Variants of an antibody Fv against a Lachnospiraceae LytTR-type domain

The target is an HTH LytTR-type domain-containing protein from Lachnospiraceae, possibly a single domain of it: MGQVTLTFVEGEAALEPDEILYIETCRHKNIFHTKERTYSIYRKMDEIEALMEGMEFLRCHQSFLVNMRYIRKISSYVMTLTTGQELSVPKARYREVKRRYAEYLERDKR

The starting binder is an antibody Fv: VH: QVQLVQSGAEVKKPGASVKVSCKASGYTFTSYDMHWVRQAPGQGLEWMGYINTSSGSTKYNEKFRGKATMTSDTSASTAYMELSSLRSDDTAVYYCARQRRGRGGFAYWGQGTTVTVSS VL: DIVMTQSPSTLSASVGDRVTITCKASQDIGFEFAWYQQKPGKAPKLLISDVDDLESGVPSRFSGSGSGTEFTLTISSLQPDDFATYFCQQSGGFSYTFGQGTKLEIK

Computed backbone of the complex, before any changes:
Amino acid sequence: MGQVTLTFVEGEAALEPDEILYIETCRHKNIFHTKERTYSIYRKMDEIEALMEGMEFLRCHQSFLVNMRYIRKISSYVMTLTTGQELSVPKARYREVKRRYAEYLERDKR
Amino acid sequence: QVQLVQSGAEVKKPGASVKVSCKASGYTFTSYDMHWVRQAPGQGLEWMGYINTSSGSTKYNEKFRGKATMTSDTSASTAYMELSSLRSDDTAVYYCARQRRGRGGFAYWGQGTTVTVSS
Amino acid sequence: DIVMTQSPSTLSASVGDRVTITCKASQDIGFEFAWYQQKPGKAPKLLISDVDDLESGVPSRFSGSGSGTEFTLTISSLQPDDFATYFCQQSGGFSYTFGQGTKLEIK
Repeated sequence: MGQVTLTFVEGEAALEPDEILYIETCRHKNIFHTKERTYSIYRKMDEIEALMEGMEFLRCHQSFLVNMRYIRKISSYVMTLTTGQELSVPKARYREVKRRYAEYLERDKR
Repeated sequence: QVQLVQSGAEVKKPGASVKVSCKASGYTFTSYDMHWVRQAPGQGLEWMGYINTSSGSTKYNEKFRGKATMTSDTSASTAYMELSSLRSDDTAVYYCARQRRGRGGFAYWGQGTTVTVSS
Repeated sequence: DIVMTQSPSTLSASVGDRVTITCKASQDIGFEFAWYQQKPGKAPKLLISDVDDLESGVPSRFSGSGSGTEFTLTISSLQPDDFATYFCQQSGGFSYTFGQGTKLEIK
């Protein structure tokens, strides 16, 4: 996977997709959560989702775009990340989110 | 099947350098980082760092910064680790390793390359 | 760096025994944790990822538990093939740290 280069509030940065855990909408900006730090950007989540297409990200909530590499499990309308963080999954999305994650686990064998 | 095949054992004198290779097969080489792990005789495992085989960027354990240089050749599906300015305490078995898909442990290991540094 | 401390360093046991090996992390690592088995002259073999996810082909007598800072490997009924050295590993920080190892010996 190639790097993602964007202009953030913090400045231009090139991020490895594998180091981005999830992206969260906070009011009018989106926060990229990485292992090292956070980055903020004034772009819509739909635009970010389109940019991350093919990089194994899953939109589990209107406000969350998650790297499937960091999903531990999805149960009872909650997505648990490998860090121990928990993100809510709305009922309207739950079946599709679980289906997408199951496909990810099956198609991309170890 | 995923396989990691390393170059053969090396005997070197102090001050020399050595380059260990790790040829990957059975998967798309650029889809996974390649990690390096060392094990000194009778000792535990030490993570040395990794190379992103797609971008060429590297991350090193601070202990090995300046000692190890990790590279890869995507056309040959091969990762390399060079050790410089060898000392007797660099004597160890060196492994390449790949994580399983997603976040997890190292599911795939090379057979190990023994590097012996002696005067 | 995150320090992983295994206990015990050496464990003597008999076939059929239930054995437990513990690993403590110096800071919270969530579930980013694995267990390995290593026999002399061989590369480590991954047993468990994500604390409790057994790798394909690993016997069900192996199990893992824990989260955060404390993790446990349990072998419910020790078999002759299980005498080996066991390592824990974290991947929650910038570097990947192994515990110092636990040698499981025949009593």

Binder residues are marked HC (heavy chain) or LC (light chain) and numbered sequentially along each chain, not by an antibody scheme. All structures are models, and each verdict that binding rises, falls or holds steady comes from computation rather than measurement.

The site is largely polar. The HC loops face the target's N-terminus, its acidic Glu16, Asp18 and Glu19, its Arg69 and Tyr70, and its C-terminal helix. The LC loops face target Lys35 and Glu36, Arg72 on a strand, and the stretch from Thr82 to Gly84. Each mutant is compared with the current lead, the best design so far, which at first is the starting Fv.

LC F31G, in CDR-L1, is predicted to weaken binding greatly. LC Phe31 rests against target Arg72 and Gly84 while its backbone hydrogen-bonds to that of target Thr82. With glycine, the Fv cannot be placed reliably on the target. Removing the ring probably costs packing and loosens the backbone that makes the hydrogen bond.

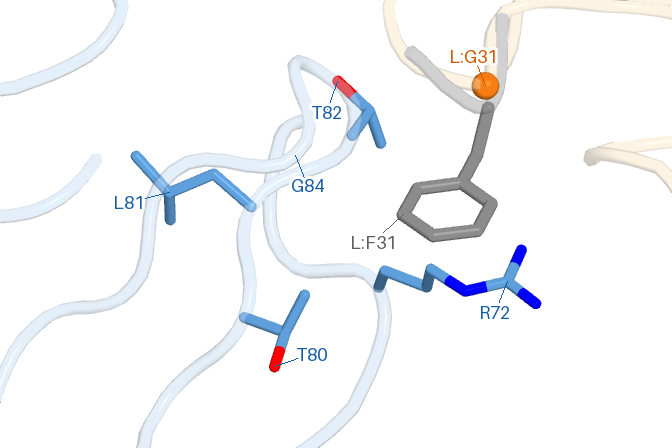
LC F31G laid onto the earlier pose, with the old side chain gray, the new residue orange and target residues, including Arg72, Thr82 and Gly84, blue. These views use one predicted model apiece and draw its polar contacts as dashes; the discussion ignores those that don't recur across predictions.

Next door, LC G30Y ranks far lower than the current lead. LC Gly30 only grazes target Thr82, Thr83 and Gly84, and the tyrosine mutant has no dependable binding pose. A glycine can matter while contributing little contact, because it permits a close approach and unusual backbone angles.

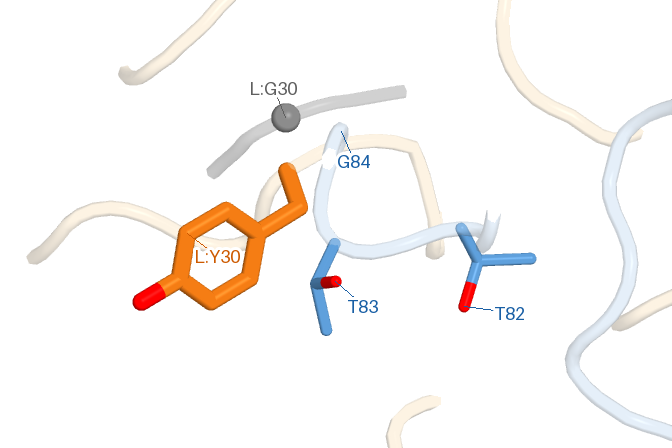
LC G30Y beside target Thr82, Thr83 and Gly84.

With LC G30L, predicted binding is also sharply reduced. The glycine's light contact again gives way to an uncertain placement. Since an aromatic and an aliphatic side chain fare alike, bulk or backbone geometry is a likelier cause than either one's particular chemistry.

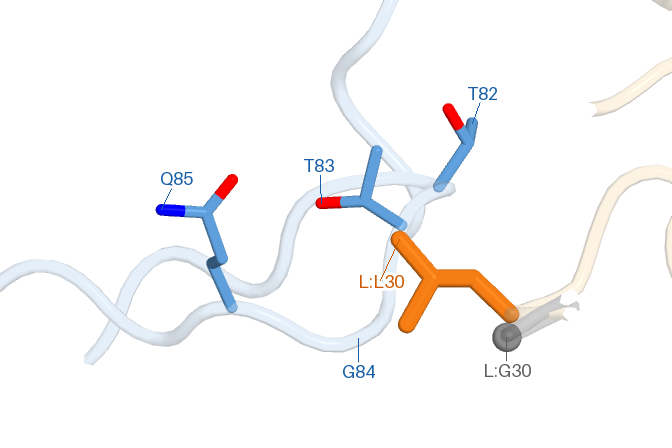
LC G30L overlaid on the earlier pose, with target Thr82 through Gln85.

LC F31I is predicted to be strongly deleterious. Isoleucine keeps the position hydrophobic, yet no trustworthy complex emerges. Taken with the glycine mutant, this suggests that the flat ring itself matters, since an aromatic face suits both the side chain of target Arg72 and the exposed backbone at target Gly84.

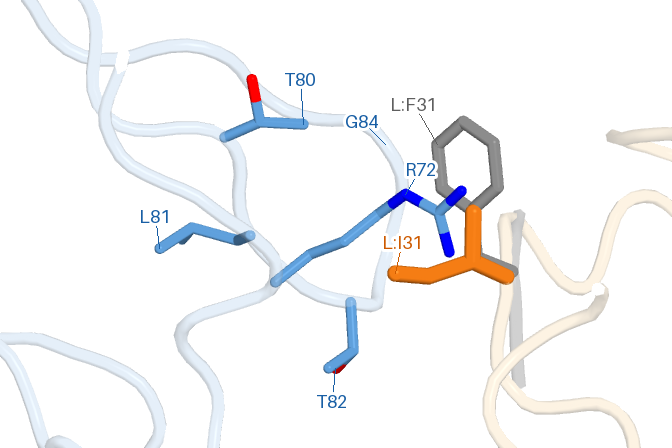
LC F31I overlaid on the earlier pose, near target Arg72, Thr82 and Gly84.

In CDR-L2, LC D52L ranks far below the current lead. LC Asp52 forms a salt bridge with target Arg72, whereas the leucine mutant has no well-defined pose. Leucine is of similar shape but uncharged, so the lost charge pairing is the likely cause.

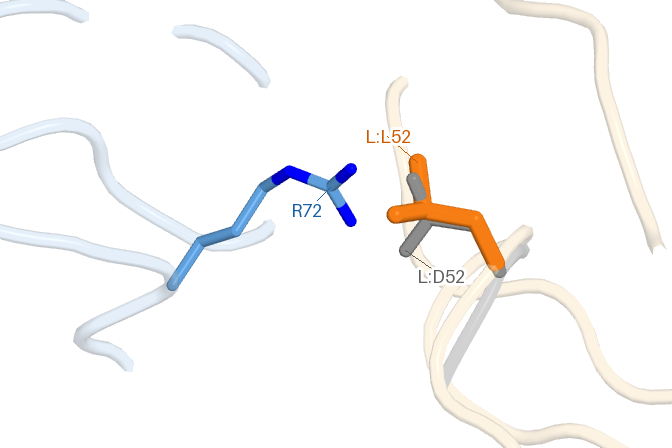
LC D52L overlaid on the earlier pose, with target Arg72.

LC F94V, in CDR-L3, is predicted to strengthen binding and becomes the current lead. LC Phe94 lay against target Glu36, and the valine touches both Lys35 and Glu36. A compact side chain may fit better along the aliphatic stems of these charged residues. Elsewhere, HC Asn52 gains a hydrogen bond to the backbone of target Met1 and HC Tyr50 loses one to target Glu19, so the effect may not be purely local.

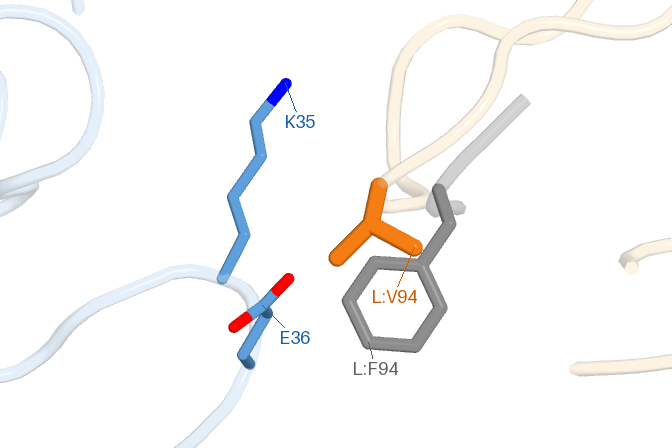
LC F94V with target Lys35 and Glu36.

On this new background, HC N52V in CDR-H2 greatly reduces predicted binding. HC Asn52 hydrogen-bonds to target Glu16 and the Met1 backbone. The valine side chain can do neither, which may be why the mutant cannot be positioned with confidence.

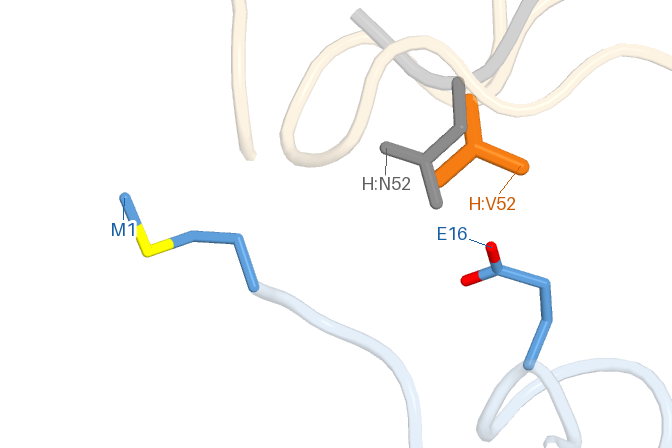
HC N52V with target Met1 and Glu16.

HC S57T, in the same loop, is predicted to be neutral and is not kept. Threonine retains a hydroxyl and, like serine, hydrogen-bonds to target Glu16. The bond from HC Asn52 to target Met1 and the salt bridge from HC Arg101 to target Asp108 disappear without evident net cost.

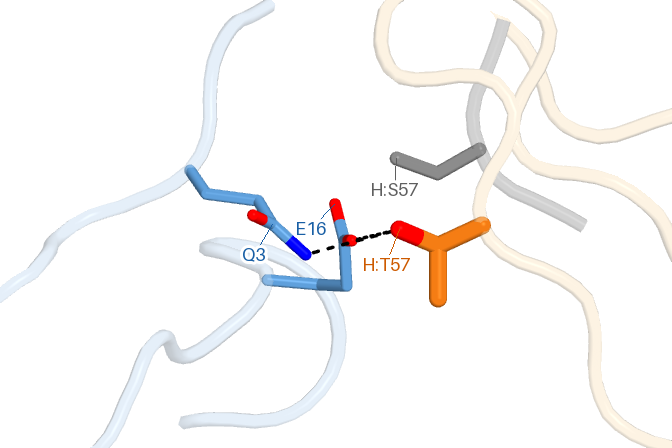
HC S57T with target Gln3 and Glu16.

Predicted binding is essentially unchanged by HC S54N, so the current lead stands. HC Ser54 sits against target Met1 and hydrogen-bonds to its backbone. Asparagine gives up the packing but keeps the bond, suggesting that either small polar residue will serve.

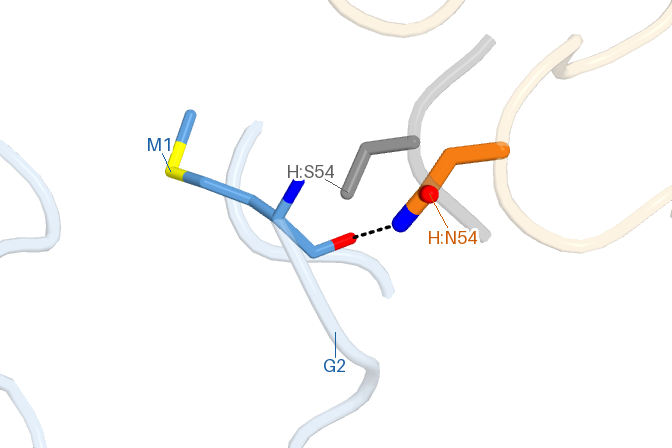
HC S54N beside target Met1 and Gly2.

HC G104L, in CDR-H3, ranks far higher and joins LC F94V in the current lead. The glycine made no persistent contact, while leucine reaches target Tyr70 and Thr82. Covering the tyrosine ring and the threonine methyl group plausibly adds hydrophobic burial to a polar interface. CDR-H2 contacts change too: HC Tyr50 regains its bond to target Glu19, HC Ser57 meets target Gln3, and HC Lys59 trades a salt bridge with target Glu36 for packing against Glu19.

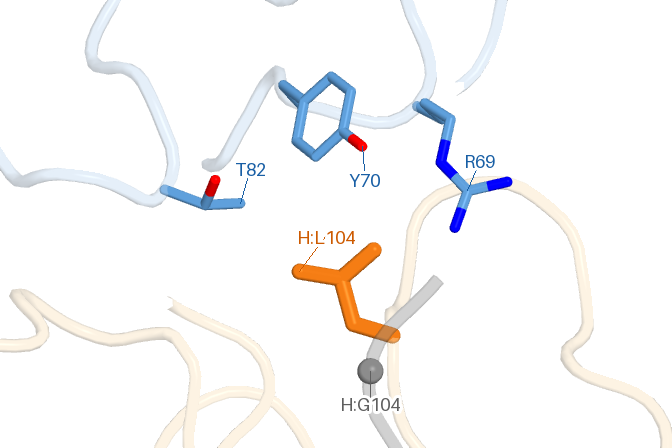
HC G104L with target Arg69, Tyr70 and Thr82.

HC Y108F, at the end of CDR-H3, is predicted to weaken binding. The tyrosine only brushes target Asp108, and phenylalanine, lacking the hydroxyl, has no lasting contact. So small a local change hardly explains the result. A salt bridge between LC Glu32 and target Lys35 is also lost, which may point to an indirect effect.

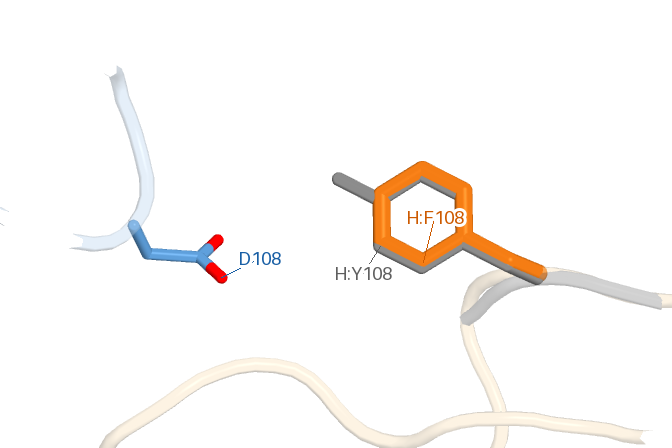
HC Y108F with target Asp108.

LC V94E is predicted to be highly deleterious. In the current lead LC Val94 leans on target Glu36, and with glutamate the binding pose becomes uncertain. Repulsion between the acids is a reasonable explanation, despite the neighbouring target Lys35.

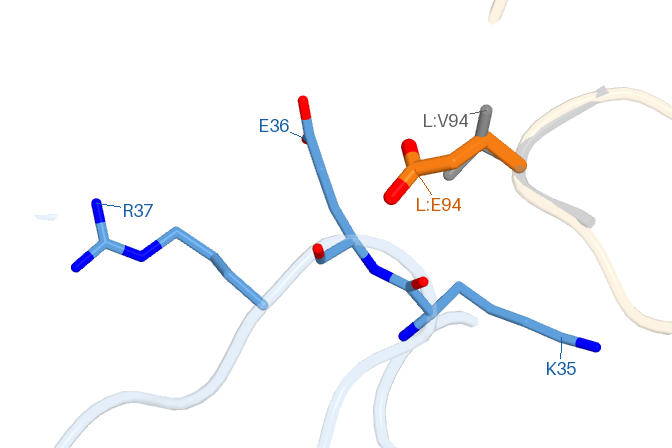
LC V94E overlaid on the earlier pose, with target Lys35, Glu36 and Arg37.

The HC S57R mutant ranks far lower than the current lead. Serine touches target Gln3 and hydrogen-bonds to Glu16. Arginine lies against both, but loses the hydrogen bond and forms no salt bridge in its place, while HC Lys59 stops packing against target Glu19. Given that threonine was tolerated, a short hydroxyl side chain seems to suit this spot better than a long one of complementary charge.

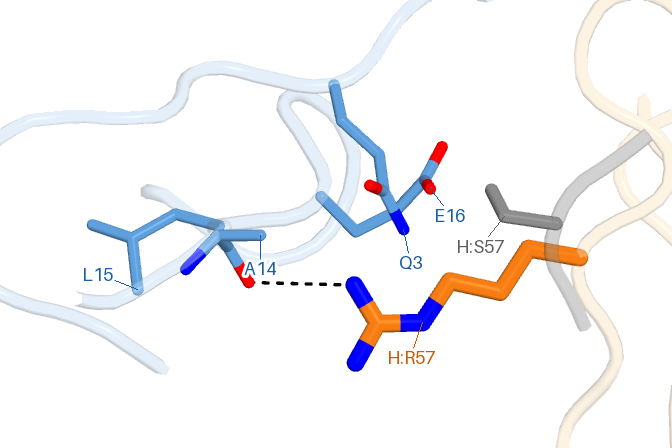
HC S57R with target Gln3, Ala14, Leu15 and Glu16.

Predicted binding falls steeply with HC N52Y. The asparagine's hydrogen bond to target Glu16 is replaced by simple packing, and HC Lys59 again loses its packing with target Glu19. Valine and tyrosine differ widely in size, so their shared defect is probably the missing, well-placed amide.

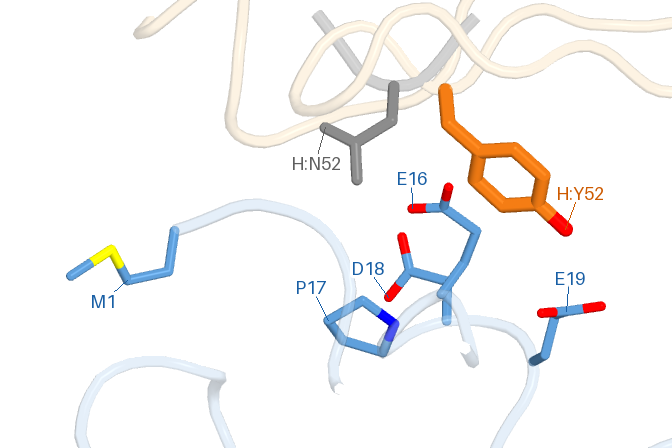
HC N52Y with target Met1 and Glu16 through Glu19.

HC D33S, in CDR-H1, is predicted to be beneficial and is carried into the current lead. HC Asp33 held a negative charge close to target Asp18, whereas serine hydrogen-bonds to that residue. The mutation appears to remove a repulsion and supply a partner for the carboxylate in a single step.

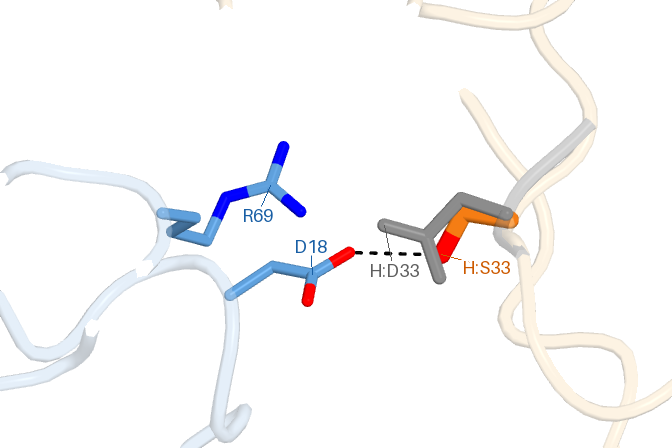
HC D33S with target Asp18 and Arg69.

HC Q99P, near the start of CDR-H3, ranks lower. HC Gln99 hydrogen-bonds to target Arg69, and proline makes no consistent contact with the target. The lost bond is the simplest explanation, though proline may also constrain the loop.

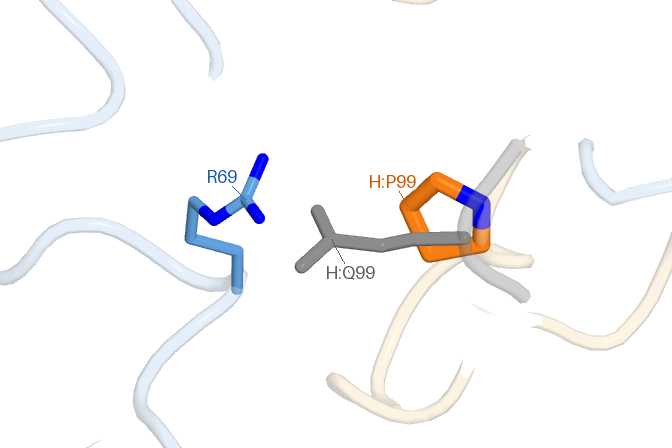
HC Q99P with target Arg69.

The best design overall carries LC F94V, HC G104L and HC D33S. It ranks far higher than the starting Fv, and its interface is predicted with confidence.

Its sequence is: VH: QVQLVQSGAEVKKPGASVKVSCKASGYTFTSYSMHWVRQAPGQGLEWMGYINTSSGSTKYNEKFRGKATMTSDTSASTAYMELSSLRSDDTAVYYCARQRRGRLGFAYWGQGTTVTVSS VL: DIVMTQSPSTLSASVGDRVTITCKASQDIGFEFAWYQQKPGKAPKLLISDVDDLESGVPSRFSGSGSGTEFTLTISSLQPDDFATYFCQQSGGVSYTFGQGTKLEIK

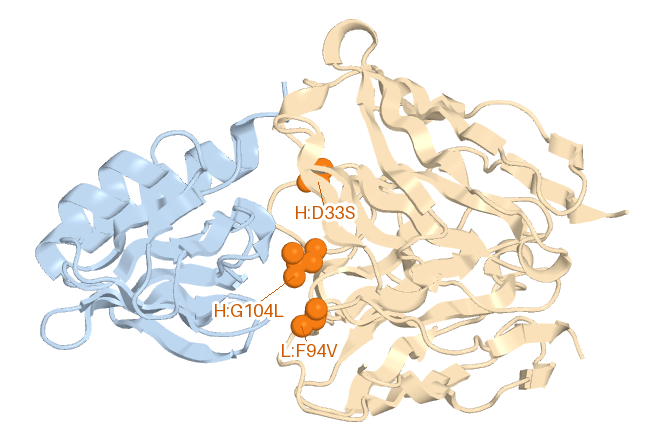
The final complex, with the target pale blue, the binder pale orange and the side chains from LC F94V, HC G104L and HC D33S as orange spheres.

Against the target's N-terminus and acidic patch, the predictions favor short, neutral hydrogen-bonding side chains: serine at HC 33 for target Asp18, asparagine at HC 52 and serine or threonine at HC 57 for target Glu16, and serine or asparagine at HC 54 for the target Met1 backbone. They also favor HC Gln99 facing target Arg69, LC Asp52 pairing with target Arg72 and, for less clear reasons, HC Tyr108. In the final model HC Tyr50 and HC Lys59 engage target Glu19, and HC Arg101 pairs with target Glu56, though these positions were not varied.

The favored nonpolar contacts are specific in shape: leucine at HC 104 on target Tyr70, phenylalanine at LC 31 against target Arg72 and Gly84, and a compact valine at LC 94 by target Glu36. The predictions argue against acids facing target Asp18 or Glu36, bulk in place of LC Gly30, loss of the LC Phe31 ring or the LC Asp52 charge, and any replacement that gives up the hydrogen bonds at HC 52, HC 57 or HC 99.